Side-chain swaps in a nanobody designed against thymidylate synthase

The target is thymidylate synthase from Bacillales, possibly a single domain of it: MNIVFVLTSTGQELLEMESLDVAGLLAAVKGENVTFPFGSYKYDFHTLDHYLENEVYRQELVIYLKEE

The starting nanobody, numbered sequentially along its chain, is: QVQLVESGGGVVQTGDSLMLSCTVSGHTSDIRVMGWFRQTPRKQREFVAAINTDGGVTIYGNSVKGRFTVSRDNAKNMVYLRMNSLKPEDTAVYFCAVKLNIRGLWRRSEYYNYWGQGTQVTVSS

The two are predicted to dock like this:
């Protein structure tokens, strides 16, 4: 599944990746911190978003993060 | 209700610059994001650029990054798209749109609530 991390306060996309273990990822991001080389963040909330690509629904998980 | 009207489209040559404007009227207080999309006959609508209401964050589609600039004038309720170094592949109908919710990626047209009618940009080789 496509995963996009977004800063809640600004809407800026921080990172896009693919995950084969969405349940494991969601458990991990709800831990202490979500850390990248460019900063450390706290989980805020997530949404399962659907969009159309050539008349086919696609899914993406949007993980919203807040600054610490 | 929100109404959007695009202007500034036209026919230009490869390498030219052009600026599109979008006038936003009606109930504008809940607008979070203002964006630009473009449509060609063969493709689905493509994300071009977006800006949040305070102007602090801008996002660009990969095909226009470094050439296009989105900006806004809150006092006039306007959003602009400055297009530099235009190419034939930039030929499209350009739409402005507004997004009222923080949820949904800015590049996904499905999450924009109100749309303009579009303005044609044609770039000759």
């Amino acid at each position: 599944m496509n995963i996009v991390f977004v800063l809640t306060s600004t809407g800026q996309e921080l990172l896009e990746m693919e995950s084969l273990d969405v349940a494991g990822l969601l458990a991990a991001v709800k831990g202490e911190n979500v850390t990248f080389p460019f900063g450390s963040y706290k989980y805020d909330f997530h949404t399962l978003d659907h969009y159309l690509e050539n008349e086919v629904y696609r899914q993406e998980l949007v993980i919203y993060l807040k600054e610490e | 209700q929100v109404q959007l009207v695009e202007s500034g489209g036209g026919v230009v040559q490869t390498g030219d610059s052009l600026m599109l404007s979008c006038t936003v009227s009606g109930h504008t207080s809940d607008i979070r994001v203002m964006g630009w999309f473009r449509q060609t006959p063969r493709k689905q609508r493509e994300f071009v650029a977006a800006i949040n209401t305070d102007g602090g964050v801008t996002i660009y589609g990969n095909s226009v990054k470094g050439r296009f600039t989105v900006s806004r004038d809150n006092a006039k309720n306007m959003v602009y798209l400055r297009m530099n170094s235009l190419k034939p592949e930039d030929t499209a109908v350009y739409f402005c749109a507004v997004k009222l919710n923080i949820r949904g990626l800015w590049r996904r047209s499905e999450y924009y609530n109100y749309w303009g009618q579009g303005t044609q940009v044609t770039v000759s080789s």

All structures and binding changes described here are computational predictions, and none has been measured.

The first trial is R108K, in CDR3, and the complex carrying it is predicted to be far less stable than the starting design. The binder's Arg108 lies against target Tyr51 and forms a salt bridge with Glu60, whereas the lysine variant yields no reliable binding pose. Lysine keeps the charge, so arginine's flat guanidinium group may matter here. The starting design remains the incumbent.

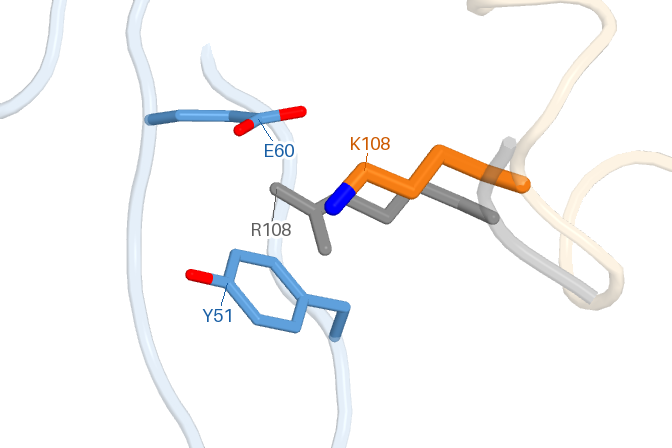
R108K is shown with the old side chain in gray, the new one in orange, and target Tyr51 and Glu60 in blue. The close-ups each come from a single predicted structure, whose polar contacts are dashed; the discussion ignores those that don't recur across predictions.

The binder bearing W106F, also in CDR3, is predicted to outperform the incumbent. Both rings touch Gly11 in a target loop. With phenylalanine, binder Asn52 gains a hydrogen bond to the backbone of target Thr10, and binder Ile102 reaches Thr10 and Gly11. The smaller ring may let the loop settle closer. This variant becomes the incumbent.

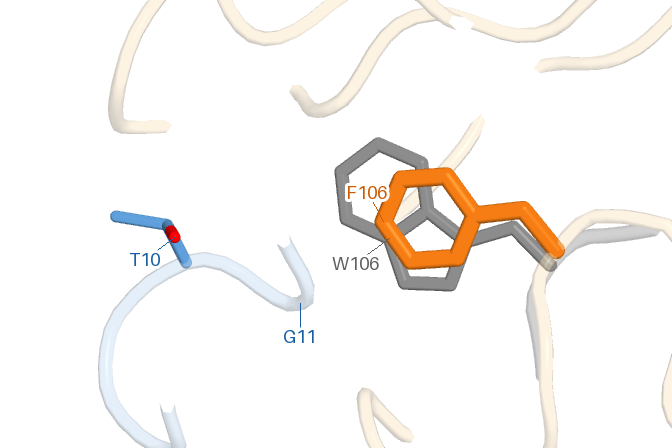
W106F is shown beside target Thr10 and Gly11.

With E110L in place, predicted binding falls sharply. The CDR3 residue Glu110 rests against target Tyr51 and hydrogen-bonds to the backbone of Leu52, while the leucine variant cannot be placed with confidence. Leucine's side chain offers no hydrogen bond, which suggests that this target strand needs a polar partner. The swap is dropped.

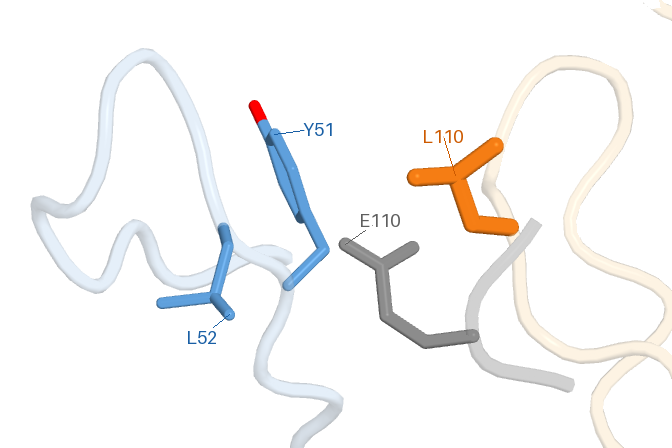
E110L is laid onto the earlier design's pose, with target Tyr51 and Leu52.

Judged against the incumbent, V57L in CDR2 confers essentially no change in predicted binding. Valine touches target Thr10 and Gln12, and the longer leucine adds Gly11. A little more nonpolar contact with this loop seems to be worth little, and valine stays.

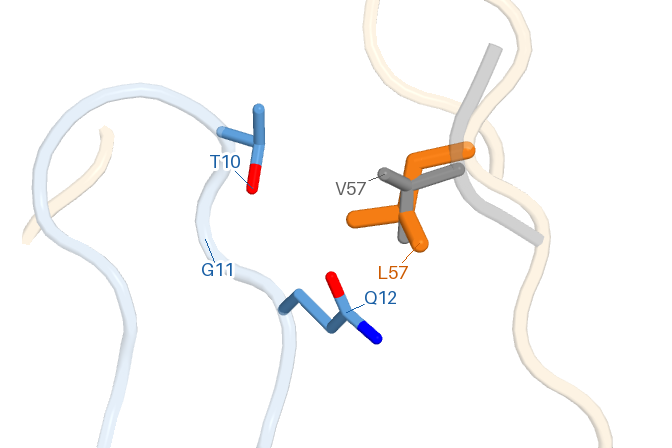
V57L is shown with target Thr10, Gly11 and Gln12.

After I102L + E110Q + Y111F, all in CDR3, modelled binding of the target improves. Leu102 keeps target Thr10 but leaves Gly11. Gln110 stays against Tyr51 and hydrogen-bonds to the backbone of His50 instead of Leu52. Phe111 still touches Asp49 but lacks the tyrosine's bond to the His50 backbone, and binder Leu105 loses contact with Glu60. Removing a negative charge near an acidic surface may help, but no single swap can be credited. All three enter the incumbent.

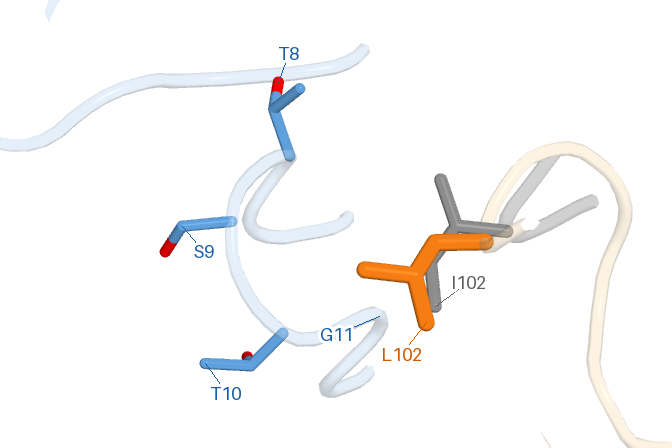
I102L is shown with target Thr8, Ser9, Thr10 and Gly11.

It seems that I59H + F106L + R108N, placed in the incumbent, is inconsequential for predicted binding. In CDR2, position 59 moves from target Glu13 to Gln12, while Leu106 keeps the Gly11 contact. Asn108 only grazes Tyr51 and Glu60, giving up the arginine's hydrogen bond to the first and salt bridge to the second. Binder Gln44 and Gln110 lose bonds to the target backbone, while Asn52, Leu105 and Arg107 gain packing. These contacts do not clearly explain the level result, and none of the swaps is kept.

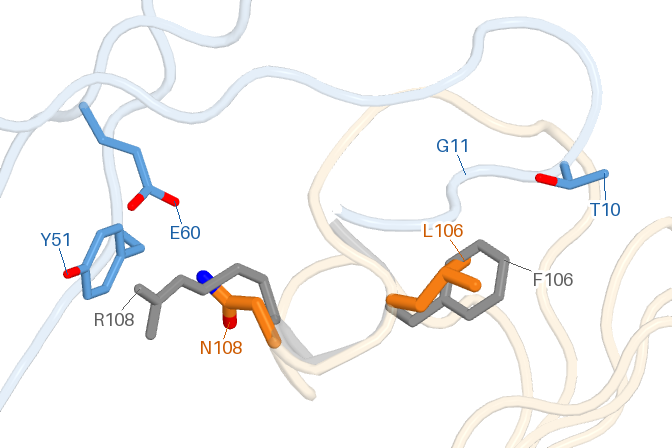
R108N and F106L are shown with target Thr10, Gly11, Tyr51 and Glu60.

Carrying L105M, the complex appears less stable in the model than the incumbent. Methionine touches the same target residues as the CDR3 leucine (Val4, Glu13 and Val62), but binder Arg107 loses its salt bridge to Glu16. Branched leucine may seat the loop on the two valines better than a flexible chain does, and it is retained.

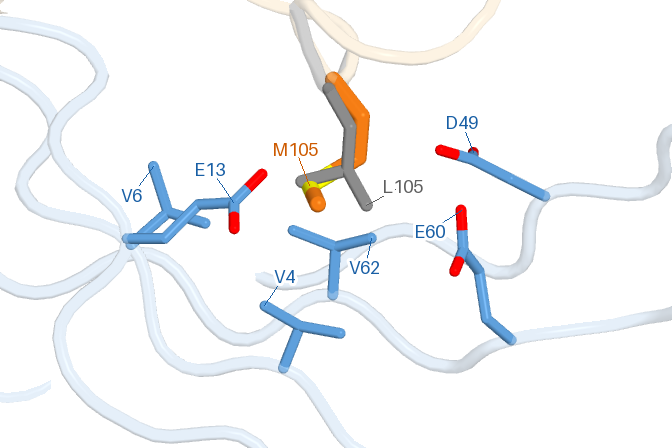
L105M is shown with target Val4, Val6, Glu13, Asp49, Glu60 and Val62.

The binder bearing F111R is predicted to perform like the incumbent. A salt bridge replaces the ring's contact with target Asp49. Binder Leu105 regains Glu60, and Gln110 shifts its bond from the His50 backbone to that of Leu52. The new ion pair may only repay the cost of shedding water. Phe111 stays.

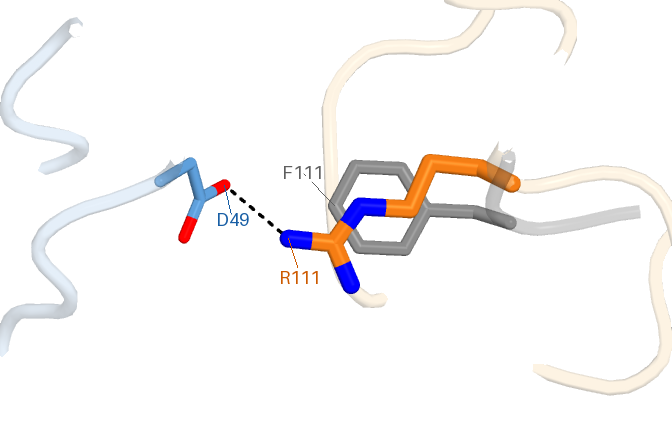
F111R is shown beside target Asp49.

With R108Y in place, computed binding falls steeply. Tyrosine touches and hydrogen-bonds to both target Tyr51 and Glu60, but cannot form the arginine's salt bridge. Binder Arg107 picks up a bridge to Glu60, and the framework residue Gln44 leaves target Glu53. The new contacts apparently cannot stand in for Arg108, which is kept.

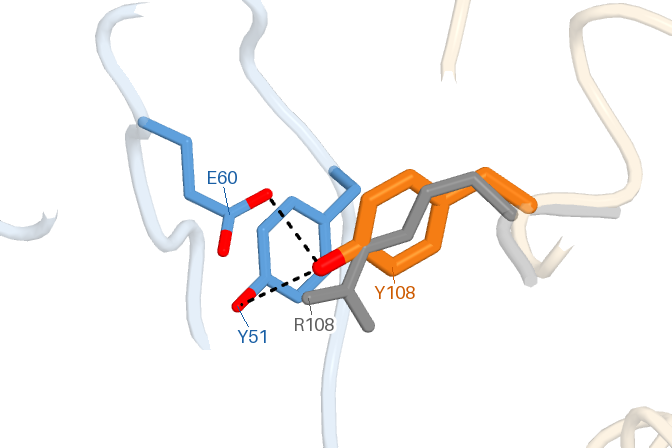
R108Y is shown with target Tyr51 and Glu60.

Judged against the incumbent, L105S confers greatly diminished predicted binding. Serine gives up the leucine's contacts with target Val4, Glu13 and Val62 and merely brushes Asp49, Glu60 and Tyr64. Binder Arg107 loses its bridge to Glu16, and Gln44 lets go of Glu53 and Asn54. A small polar side chain probably leaves the hydrophobic patch unfilled, loosening the wider interface. The swap is discarded.

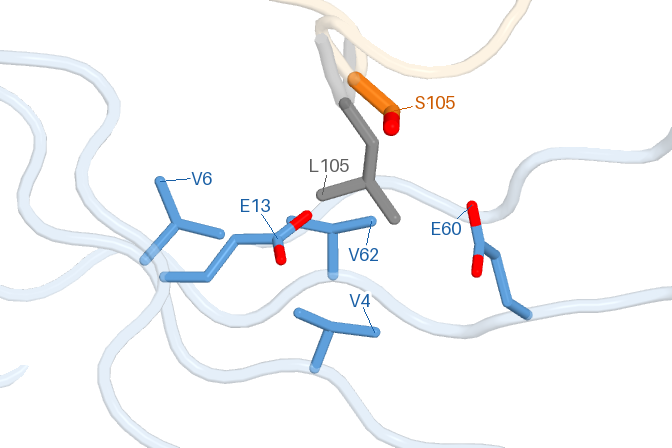
L105S is shown with target Val4, Val6, Glu13, Glu60 and Val62.

After R108D, modelled binding of the target deteriorates greatly. The arginine's interactions with target Tyr51 and Glu60 give way to a carboxylate close to Asp49 and Glu60. Repulsion between like charges probably compounds the loss, and the incumbent stands.

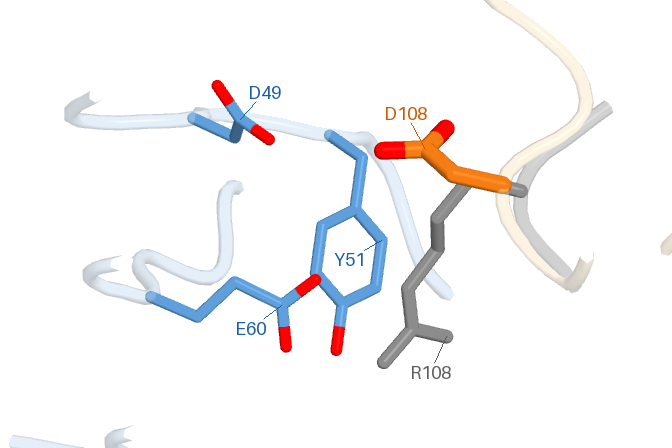
R108D is shown with target Asp49, Tyr51 and Glu60.

It seems that R108F, placed in the incumbent, is strongly unfavorable to predicted binding. The ring lies against target Tyr51 and Glu60 but makes neither the arginine's hydrogen bond nor its salt bridge. Binder Arg107 again pairs with Glu60, while Gln44 loses Glu53 and Asn54. Packing alone appears insufficient beside this carboxylate, and the swap is set aside.

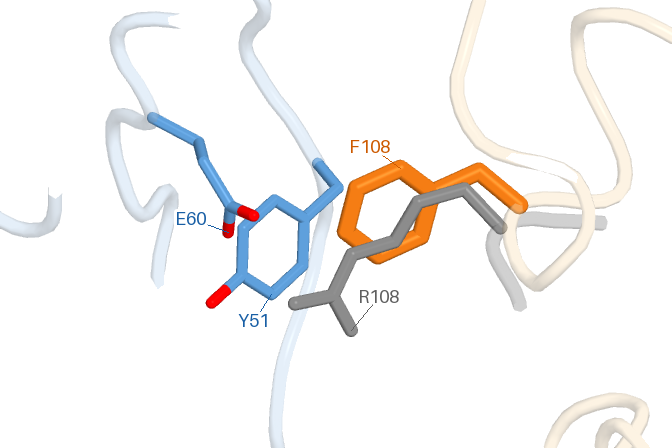
R108F is shown with target Tyr51 and Glu60.

Carrying I59L + L105W + R108N, the complex is predicted to be far less stable than the incumbent. No trustworthy pose emerges to compare with the old contacts of Ile59 with target Glu13, Leu105 with the valine patch, and Arg108 with Tyr51 and Glu60. Tryptophan may be too bulky for the patch, and R108N was tolerated in an earlier combination, but the effects cannot be separated. None is kept.

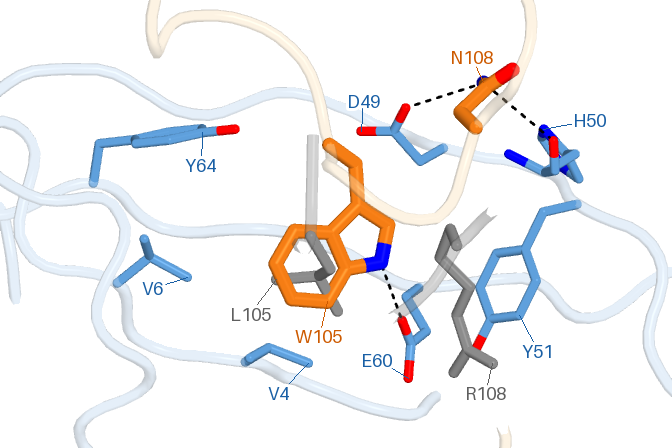
L105W and R108N are shown with target Val4, Val6, Asp49, His50, Tyr51, Glu60 and Tyr64.

The binder bearing R108T is predicted to underperform the incumbent. Threonine still touches target Tyr51, but the hydrogen bond to it and the bridge to Glu60 are gone. Binder Arg107 takes up Glu60, and the framework rearranges: Gln44 leaves Glu53, and the Arg45 backbone replaces it in bonding to target Asn54. These adjustments may cushion the loss, but Arg108 stays.

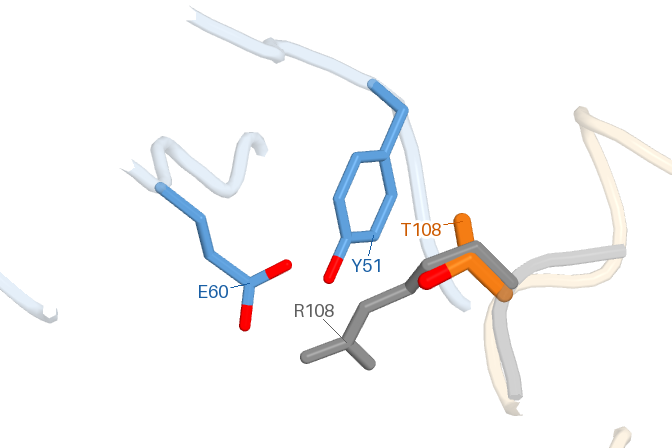
R108T is shown with target Tyr51 and Glu60.

With F111G in place, predicted binding stays level. Glycine loses the ring's contact with target Asp49 and makes no lasting one of its own, while binder Leu105 regains Glu60. Together with F111R, this suggests that the side chain at 111 contributes little. The incumbent is unchanged.

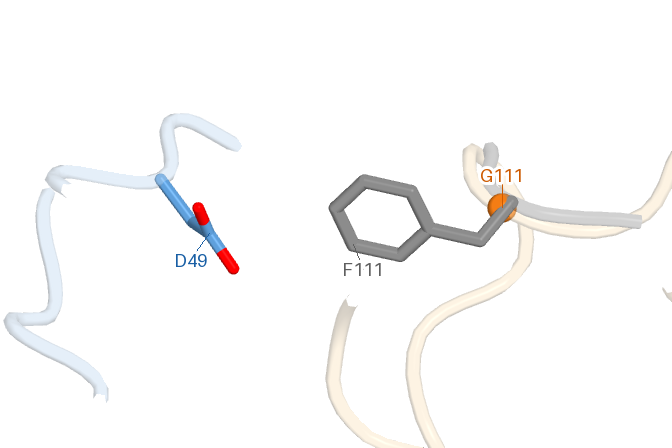
F111G is shown beside target Asp49.

Judged against the incumbent, R108Q confers diminished predicted binding. Glutamine stays against target Tyr51 without bonding to it, and offers Glu60 a neutral hydrogen bond in place of the salt bridge. Binder Arg107 pairs with Glu60, and Gln44 leaves Glu53. This polar side chain seems only a partial substitute for arginine and is not adopted.

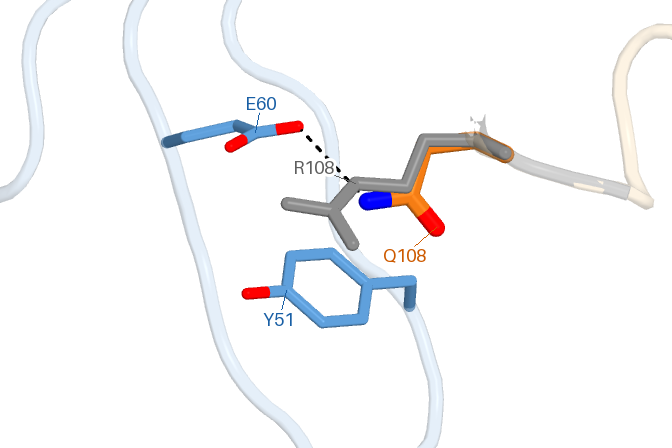
R108Q is shown with target Tyr51 and Glu60.

After V57Y, modelled binding of the target improves. Tyrosine trades the valine's contact with target Thr10 for Gly11, keeps Gln12, and adds a hydrogen bond to the backbone of Glu13. Leucine also reached Gly11 without benefit, so the gain plausibly comes from the hydrogen bond or the broader ring. This variant becomes the incumbent.

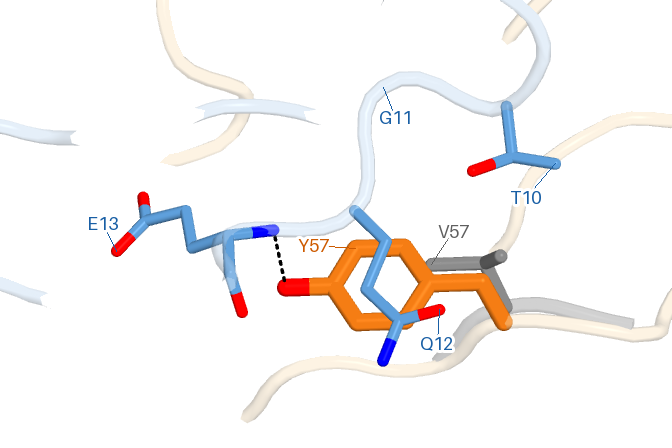
V57Y is shown with target Thr10, Gly11, Gln12 and Glu13.

It seems that Y57I + F106R + R108Y, placed in the incumbent, is highly unfavorable to predicted binding. The variant has no dependable pose. It removes the tyrosine bonded to target Glu13, the ring against Gly11 and the arginine paired with Glu60. R108Y alone was already very costly, so little can be inferred about the other two swaps. All are dropped.

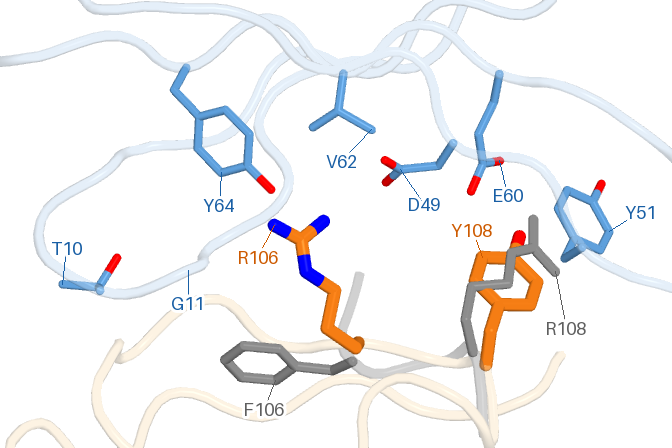
R108Y and F106R are laid onto the earlier design's pose, with target Thr10, Gly11, Asp49, Tyr51, Glu60, Val62 and Tyr64.

Carrying R108I, the complex appears far less stable in the model than the incumbent. Isoleucine touches target Tyr51 but makes neither of the arginine's polar interactions, and binder Gln110 loses its bond to the His50 backbone. A nonpolar side chain again seems a poor neighbor for Glu60, and Arg108 remains.

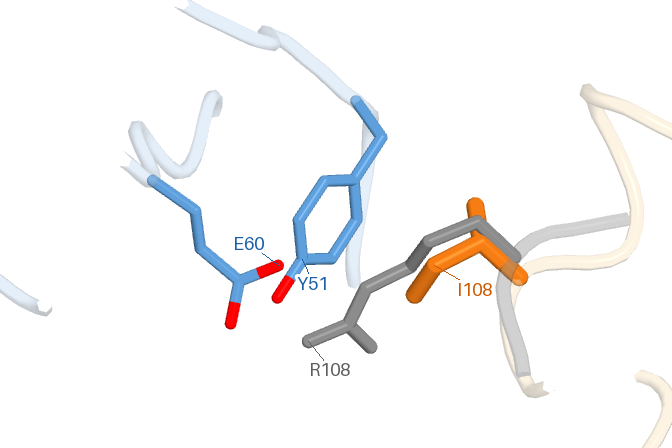
R108I is shown with target Tyr51 and Glu60.

The best design overall carries V57Y + I102L + W106F + E110Q + Y111F. Its interface is modelled with confidence, and it is predicted to bind far better than the starting design.

Its sequence is: QVQLVESGGGVVQTGDSLMLSCTVSGHTSDIRVMGWFRQTPRKQREFVAAINTDGGYTIYGNSVKGRFTVSRDNAKNMVYLRMNSLKPEDTAVYFCAVKLNLRGLFRRSQFYNYWGQGTQVTVSS

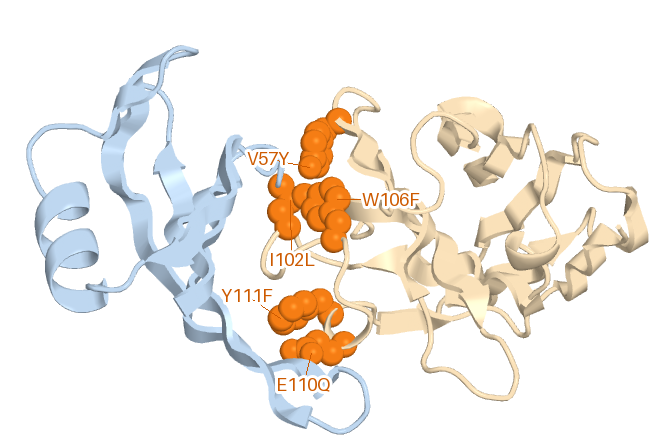
The final complex is shown with the target in pale blue, the binder in pale orange, and the side chains that differ from the start as orange spheres.

Against this target, the predictions favor a CDR3 anchored by Arg108 and Leu105. Arginine both lies against target Tyr51 and pairs with Glu60. Every lone replacement fares worse, threonine and glutamine least so, and asparagine holds level only in one combination. Position 105 favors a medium-sized, branched hydrophobic side chain over target Val4 and Val62. Binder Arg107, bridging target Glu13 and Glu16, and the Gly104 backbone, bonded to Tyr64, also line the interface, though neither was varied.

Along the target loop from Thr10 to Glu13, the predictions favor phenylalanine over tryptophan at 106 and a backbone-bonding tyrosine at 57. Position 110 appears to need a polar side chain that can bond to the strand at His50 or Leu52, whereas 111 is permissive. They argue against leucine at 110, methionine or serine at 105, and lysine, acidic, aromatic or aliphatic side chains at 108.